Q: The target is a putative anti-sigma-factor antagonist from Megalodesulfovibrio gigas.

Target sequence: MVTHRLVMTENIVAATVSALRQAAEQAMDSGATRLQLDLARVQDLDSVGLSVLIGISMSLQRAGGALELYNVRDEVFDIIHSMRLDKHFQVHRFPTERDATSS

Starting antibody Fv, numbered sequentially along each chain: VH: QVQLVQSGAEVKKPGASVKVSCKASGYTSTGRFIGWFRQAPGQGLEWIGDIAPGAGFTNYNEIFKGKATMTADTSTNTAYMELSSLRSEDTAVYYCSRYSFIFNEYYWGQGTLVTVSS VL: DIQMTQRPDSLSASVGDRVTMSCKSSQSLQFGGSRINLLTWYQQKPGQPPKLLIYWASNRASGVPDRFSGSGSGTDFTFTISSLQPEDIATYYCQNLLSIPLTFGQGTKVEIK

A: All structures and effects on binding here are computed, not measured.

Q: In the antibody, CDR-H3's H:Phe101 rests against the target's Gly55, Met58 and Arg62, and CDR-L1's L:Leu38 against Met58. How should H:Phe101Asp + L:Leu38Lys rank against the starting template?

A: Far below it in predicted binding. The aspartate forms a salt bridge with Arg62 but leaves Met58, which the lysine still touches. Putting charges around a methionine probably costs more than the bridge returns, though neither mutation is isolated.

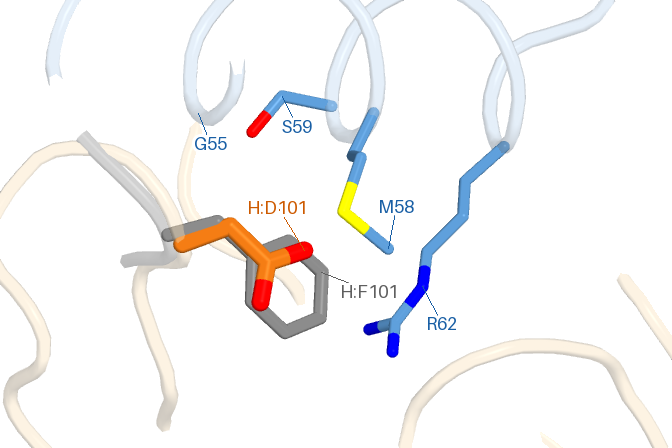
H:Phe101Asp by the target's Gly55, Met58 and Arg62, with the old side chain gray, the new one orange and target residues blue. Throughout, dashed lines are the polar contacts of just the one model drawn; the text goes by what most predictions agree on, which may be fewer bonds.

Q: H:Asn59, in CDR-H2, hydrogen-bonds to the target's Arg62 backbone. Does H:Asn59Asp compromise recognition?

A: No, predicted recognition improves, and this becomes the template. The aspartate joins H:Asp50 in pairing with Arg62's positive side chain. It likely helps by adding a complementary charge with almost no change in size.

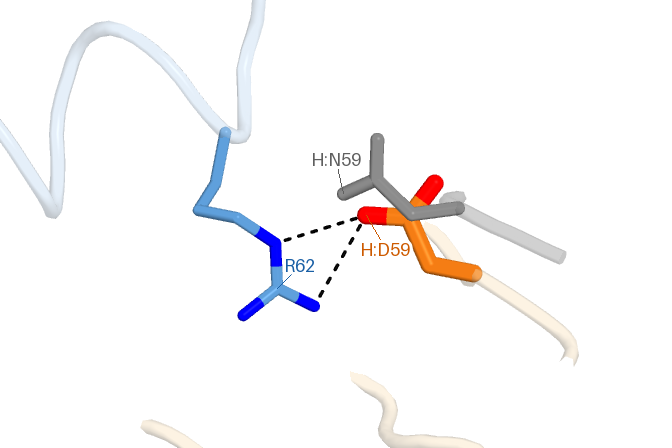
H:Asn59Asp beside the target's Arg62.

Q: CDR-H3's H:Ile102 lies among the target's Arg21, Glu25, Met28, Gly55 and Ile56, its backbone hydrogen-bonded to Arg21. Which way does H:Ile102Met push binding?

A: Sharply downward, in the prediction. Methionine reaches Val52 but loses Arg21, and the bond from H:Ser100 to Glu25 disappears. This site between helices seems to prefer a compact, branched side chain.

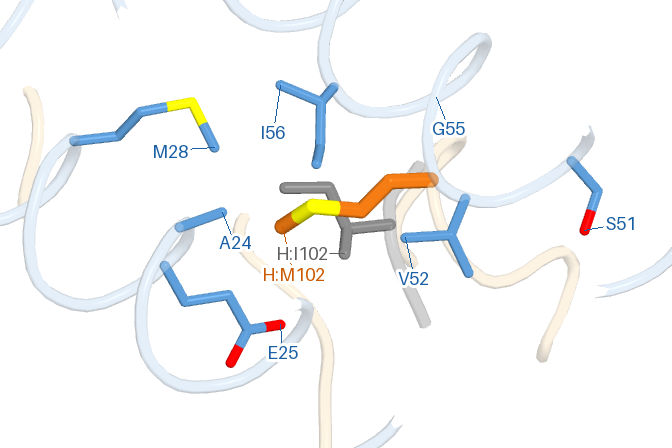
H:Ile102Met among the target's Glu25, Met28, Val52 and Ile56.

Q: H:Phe33, in CDR-H1, touches the target's Ser59 and Arg62. Where should H:Phe33Tyr rank?

A: Below the template, as modelled. Tyrosine keeps Arg62 but loses Ser59, and L:Ile100 also parts from Arg62. The added hydroxyl may not fit here.

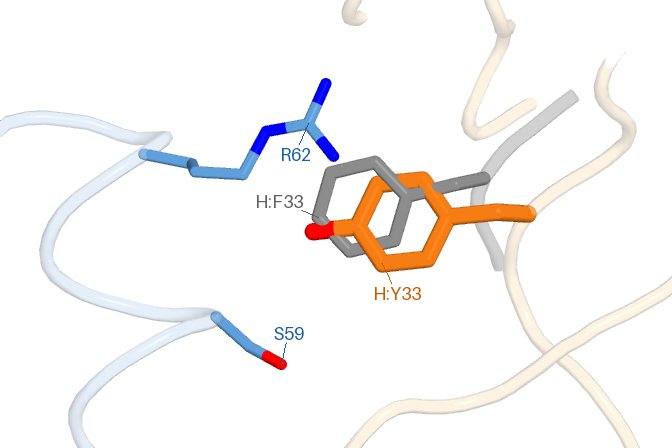
H:Phe33Tyr beside the target's Ser59 and Arg62.

Q: CDR-L1's L:Phe31 covers the target's Ile54, Met58, Leu85 and His88. Does H:Phe33Tyr + L:Phe31Tyr compromise recognition?

A: Yes, predicted recognition suffers. L:Tyr31 hydrogen-bonds to Ser57 and Gln61 but leaves His88, while H:Tyr33 again loses Ser59. The heavy-chain mutation is unfavorable alone, so the light-chain tyrosine's effect is unclear.

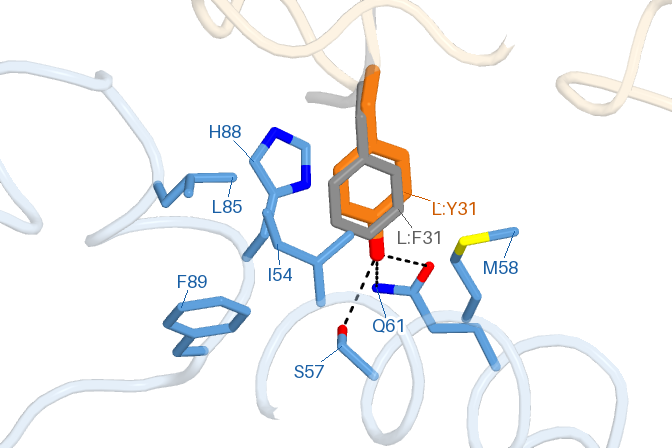
L:Phe31Tyr near the target's Ser57, Gln61 and His88.

Q: CDR-H1's H:Arg32 touches the target's Met28 and forms a salt bridge with Asp29. Which way does H:Arg32Ile + L:Phe31Leu move binding?

A: Downward, by prediction. Isoleucine meets Glu25 and Met28 but gives up the bridge, and leucine retains only His88 of the ring's partners. Either mutation could be responsible.

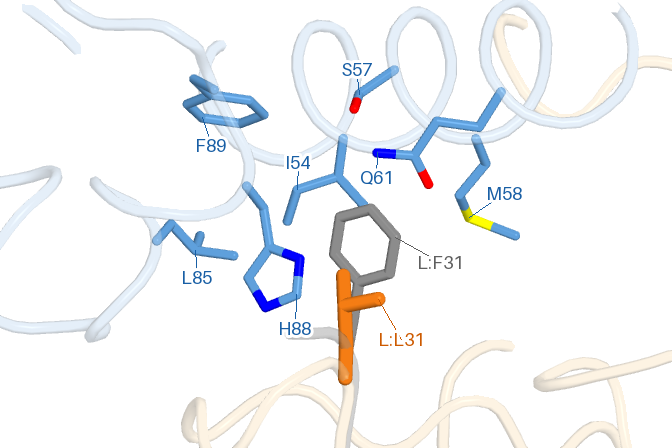
L:Phe31Leu near the target's Ile54, Met58, Leu85 and His88.

Q: CDR-H2's H:Gly54 just grazes the target from Met28 to Gly31, and L:Leu38 touches Met58. How should H:Gly54Leu + L:Leu38Lys rank?

A: Far below the template in the prediction, with no reliable docking arrangement. Leucine may crowd the target, or lysine may suit Met58 poorly. Both variants carrying that lysine fare badly, but it never appears alone.

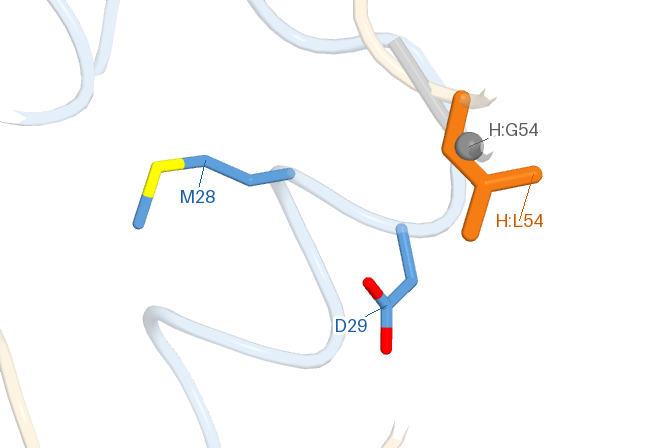
H:Gly54Leu near the target's Met28 and Asp29.

Q: CDR-H1's H:Gly31 brushes the target's Glu25, while CDR-H3's H:Phe103 lies across Arg21, Gln22 and Glu25. Does H:Gly31Thr + H:Phe103Ile compromise recognition?

A: Yes, severely, in the model. Threonine hydrogen-bonds to Asp29, while isoleucine loses Gln22. A flat ring may cover those long side chains better, though the threonine could also contribute to the drop.

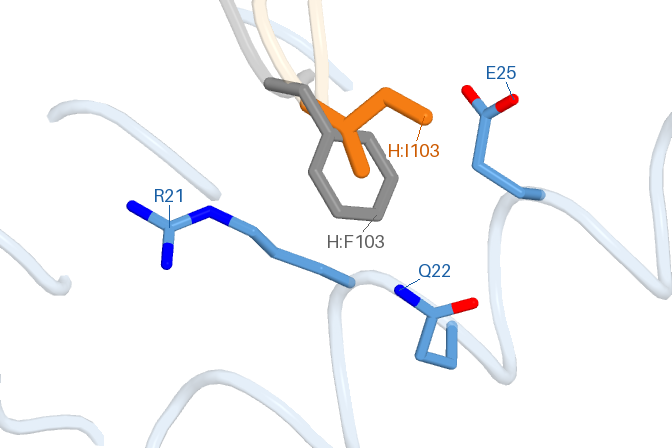
H:Phe103Ile against the target's Arg21, Gln22 and Glu25.

Q: With H:Arg32 contacting the target's Met28 and Asp29, where does H:Arg32Phe push binding?

A: Nowhere; predicted binding stays about level, and the template is kept. Phenylalanine leans on both residues, and its backbone hydrogen-bonds to Glu25. These contacts apparently can replace the salt bridge.

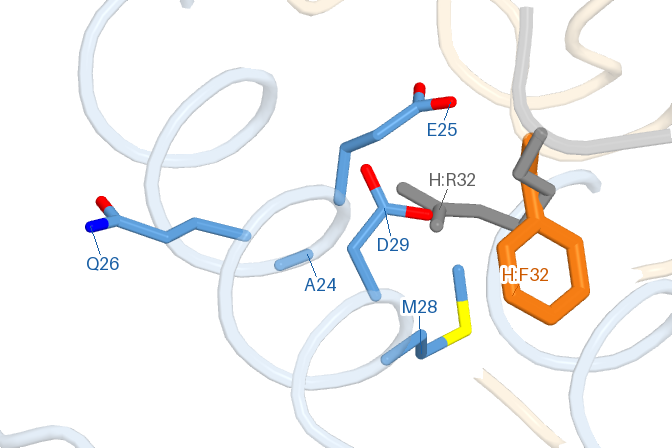
H:Arg32Phe beside the target's Glu25, Met28 and Asp29.

Q: How should L:Phe31Asn rank, replacing the ring on the target's Ile54, Met58, Leu85 and His88?

A: About level in the prediction, so the template stands. Asparagine contacts only His88, with a hydrogen bond, while L:Ile36 picks up Leu85. Those gains may offset the lost ring.

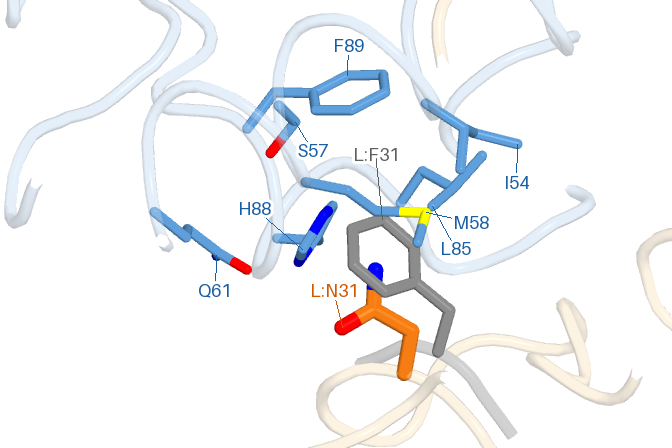
L:Phe31Asn near the target's Leu85 and His88.

Q: CDR-H3's H:Ser100 hydrogen-bonds to the target's Glu25. Does H:Ser100Gly compromise recognition?

A: Yes, predicted recognition falls steeply, and the complex cannot be placed with confidence. Glycine removes the hydroxyl and adds backbone freedom, which may unsettle the loop carrying the neighboring hydrophobic residues.

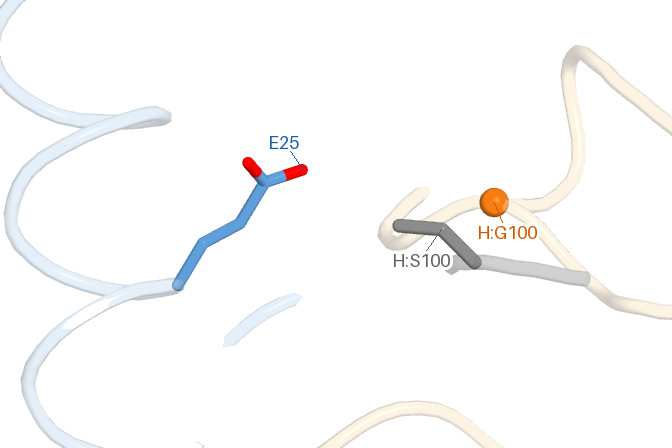
H:Ser100Gly beside the target's Glu25.

Q: H:Phe103 spans the target's Arg21, Gln22 and Glu25. In which direction does H:Phe103Glu push binding?

A: Far downward, as computed. The ring's contacts vanish, and the new carboxylate sits near Glu25. Lost surface coverage and charge repulsion probably act together.

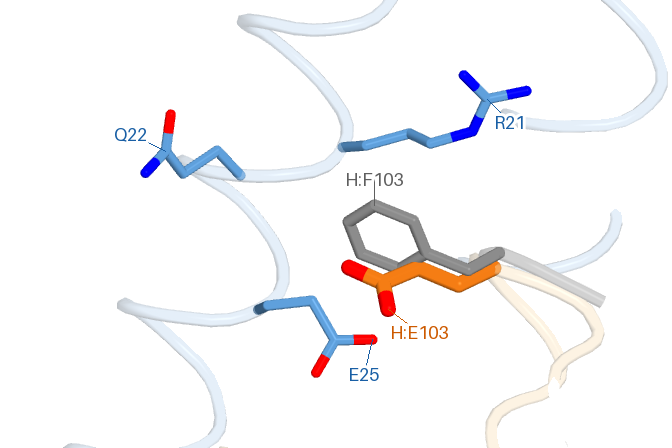
H:Phe103Glu near the target's Arg21, Gln22 and Glu25.

Q: H:Gly54 only skims the target around Asp29. Where should H:Gly54Ser rank?

A: Roughly level in the model, leaving the template unchanged. Serine hydrogen-bonds to Asp29's backbone, and CDR-H1 also bonds to Asp29, but H:Ser100 and H:Ile102 lose Glu25. The gains and losses seem to cancel.

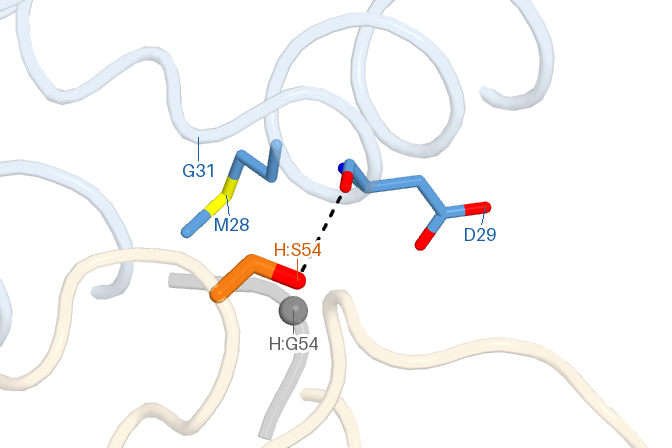
H:Gly54Ser beside the target's Met28, Asp29 and Gly31.

Q: H:Arg32 meets the target's Met28 and Asp29, and CDR-H2's H:Phe57 touches Arg62 and Ala63. Does H:Arg32Leu + H:Phe57His compromise recognition?

A: No, recognition is predicted to improve, and both mutations enter the template. Leucine nestles against Glu25, Met28 and Asp29. Histidine keeps Ala63 and hydrogen-bonds to the Arg62 backbone, which a phenyl ring cannot do. L:Gly33 also gains a backbone bond to Met83. Better packing and the added bonds are plausible causes, but the credit cannot be divided.

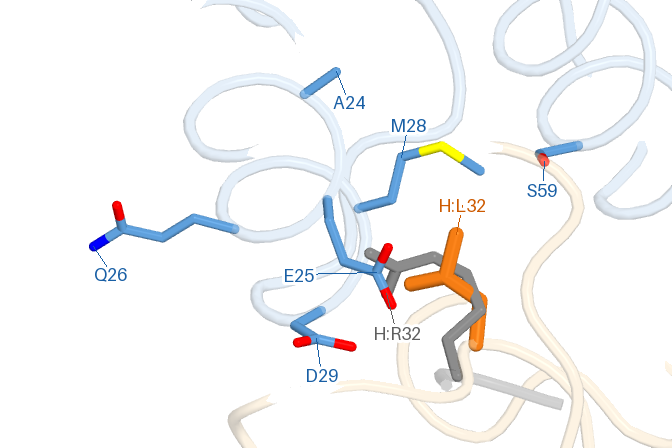
H:Arg32Leu against the target's Glu25, Met28 and Asp29.

Q: H:Ile102 now contacts the target's Arg21, Ala24, Glu25 and Ile56, and L:Phe31 contacts Ile54, Leu85 and His88. Which way does H:Ile102His + L:Phe31Ala push binding?

A: Steeply downward in the prediction, with no dependable bound structure. Since the isoleucine site rejects even methionine, a polar ring there is the likelier culprit, although alanine's effect is not separated.

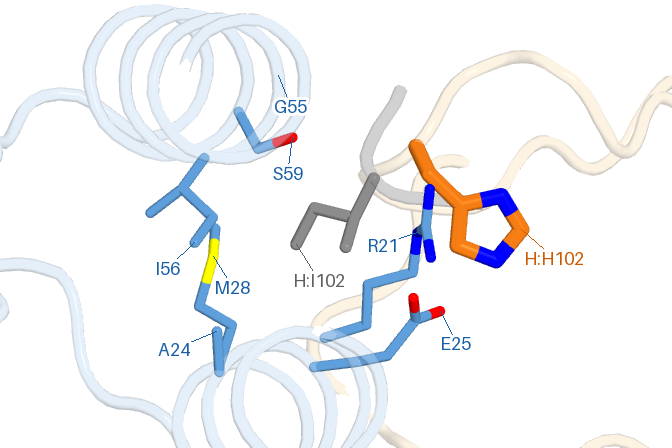
H:Ile102His, laid onto the template's pose, among the target's Arg21, Ala24, Glu25 and Ile56.

Q: H:Phe101 rests on the target's Met58, and CDR-L1's L:Gly33 bonds backbone to backbone with Met83. How should H:Phe101Leu + L:Gly33His rank?

A: Below the template in predicted binding. Leucine keeps Met58, and histidine keeps the backbone bond while touching Met83 and Arg84. However, H:Asp59 loses its bridge to Arg62, and L:Trp56 loses Met58. These indirect losses may explain the decline, whichever mutation causes them.

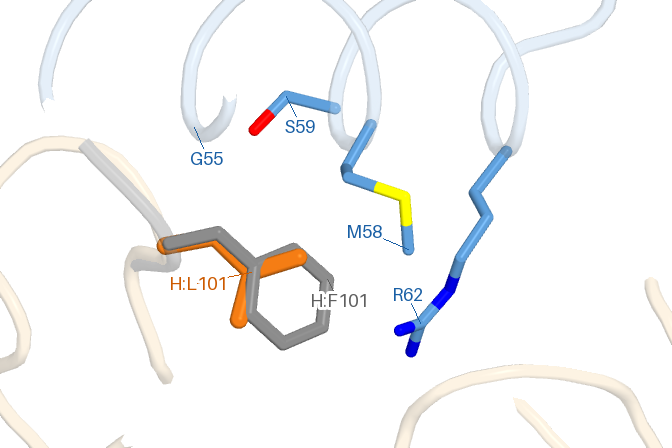
H:Phe101Leu near the target's Met58 and Arg62.

Q: H:Leu32 lies against the target's Glu25, Met28 and Asp29, while CDR-L1's L:Gly32 grazes Met83, Arg84, Leu85 and His88. Does H:Leu32Gly + L:Gly32Asp compromise recognition?

A: Yes, according to the model. The aspartate pairs with Lys87 and hydrogen-bonds to His88, but the new glycine merely brushes Glu25. Lost packing may outweigh the polar gains, though neither mutation is tried alone.

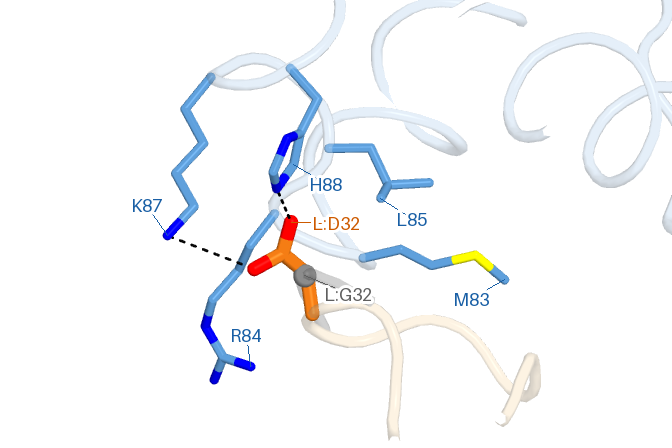
L:Gly32Asp near the target's Lys87 and His88.

Q: H:His57 bonds to the target's Arg62 backbone and touches Ala63, while CDR-H3's H:Tyr99 makes no lasting target contact. Where does H:His57Ile + H:Tyr99Ile push binding?

A: Strongly downward, as predicted. H:Ile57 keeps Ala63 but loses the hydrogen bond, and H:Ile99 stays off the target. H:Phe103 loses Gln22, and L:Gly33 loses its Met83 bond. The tyrosine may support CDR-H3 from within, but the contacts cannot establish that.

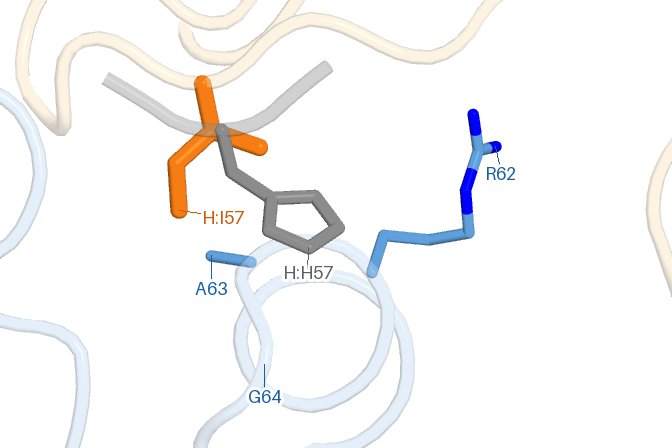
H:His57Ile beside the target's Arg62, Ala63 and Gly64.

Q: Which design is best overall?

A: The one with H:Arg32Leu + H:Phe57His + H:Asn59Asp. It is predicted to bind better than the start, with a confidently modelled interface.

Final sequence: VH: QVQLVQSGAEVKKPGASVKVSCKASGYTSTGLFIGWFRQAPGQGLEWIGDIAPGAGHTDYNEIFKGKATMTADTSTNTAYMELSSLRSEDTAVYYCSRYSFIFNEYYWGQGTLVTVSS VL: DIQMTQRPDSLSASVGDRVTMSCKSSQSLQFGGSRINLLTWYQQKPGQPPKLLIYWASNRASGVPDRFSGSGSGTDFTFTISSLQPEDIATYYCQNLLSIPLTFGQGTKVEIK

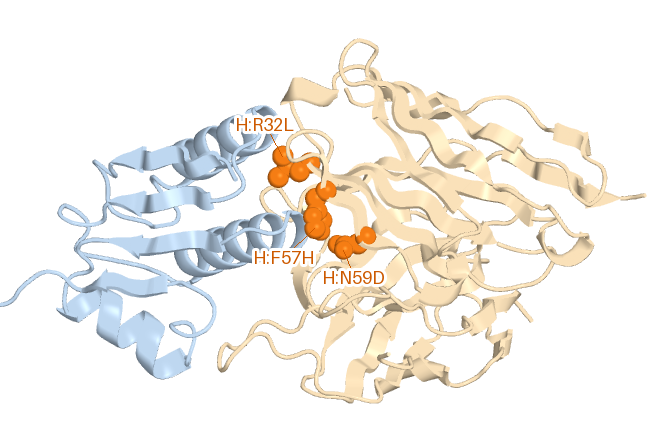
The final complex, with the target pale blue, the antibody pale orange and side chains changed from the start as orange spheres.

Q: What does this target want from a binder?

A: The predictions favor a preserved CDR-H3 on the target's helices: H:Ser100 by Glu25, branched H:Ile102 between Ala24 and Ile56, and aromatic H:Phe103 over Arg21 and Gln22. They also favor hydrophobic cover for Met58, supplied by H:Phe101, L:Leu38 and L:Trp56.

Around the target's Arg62, they favor the acidic H:Asp50 and H:Asp59, alongside the plain ring of H:Phe33. H:His57's hydrogen bond and H:Leu32's packing on Met28 are favored as a pair. The edges look more tolerant, accepting H:Gly54Ser or L:Phe31Asn without a clear gain.

The predictions argue against glycine at H:100, methionine at H:102, an acid facing Glu25 from H:103, tyrosine at H:33 and, less certainly, charges beside Met58. New polar contacts appear most useful when they leave the central packing intact.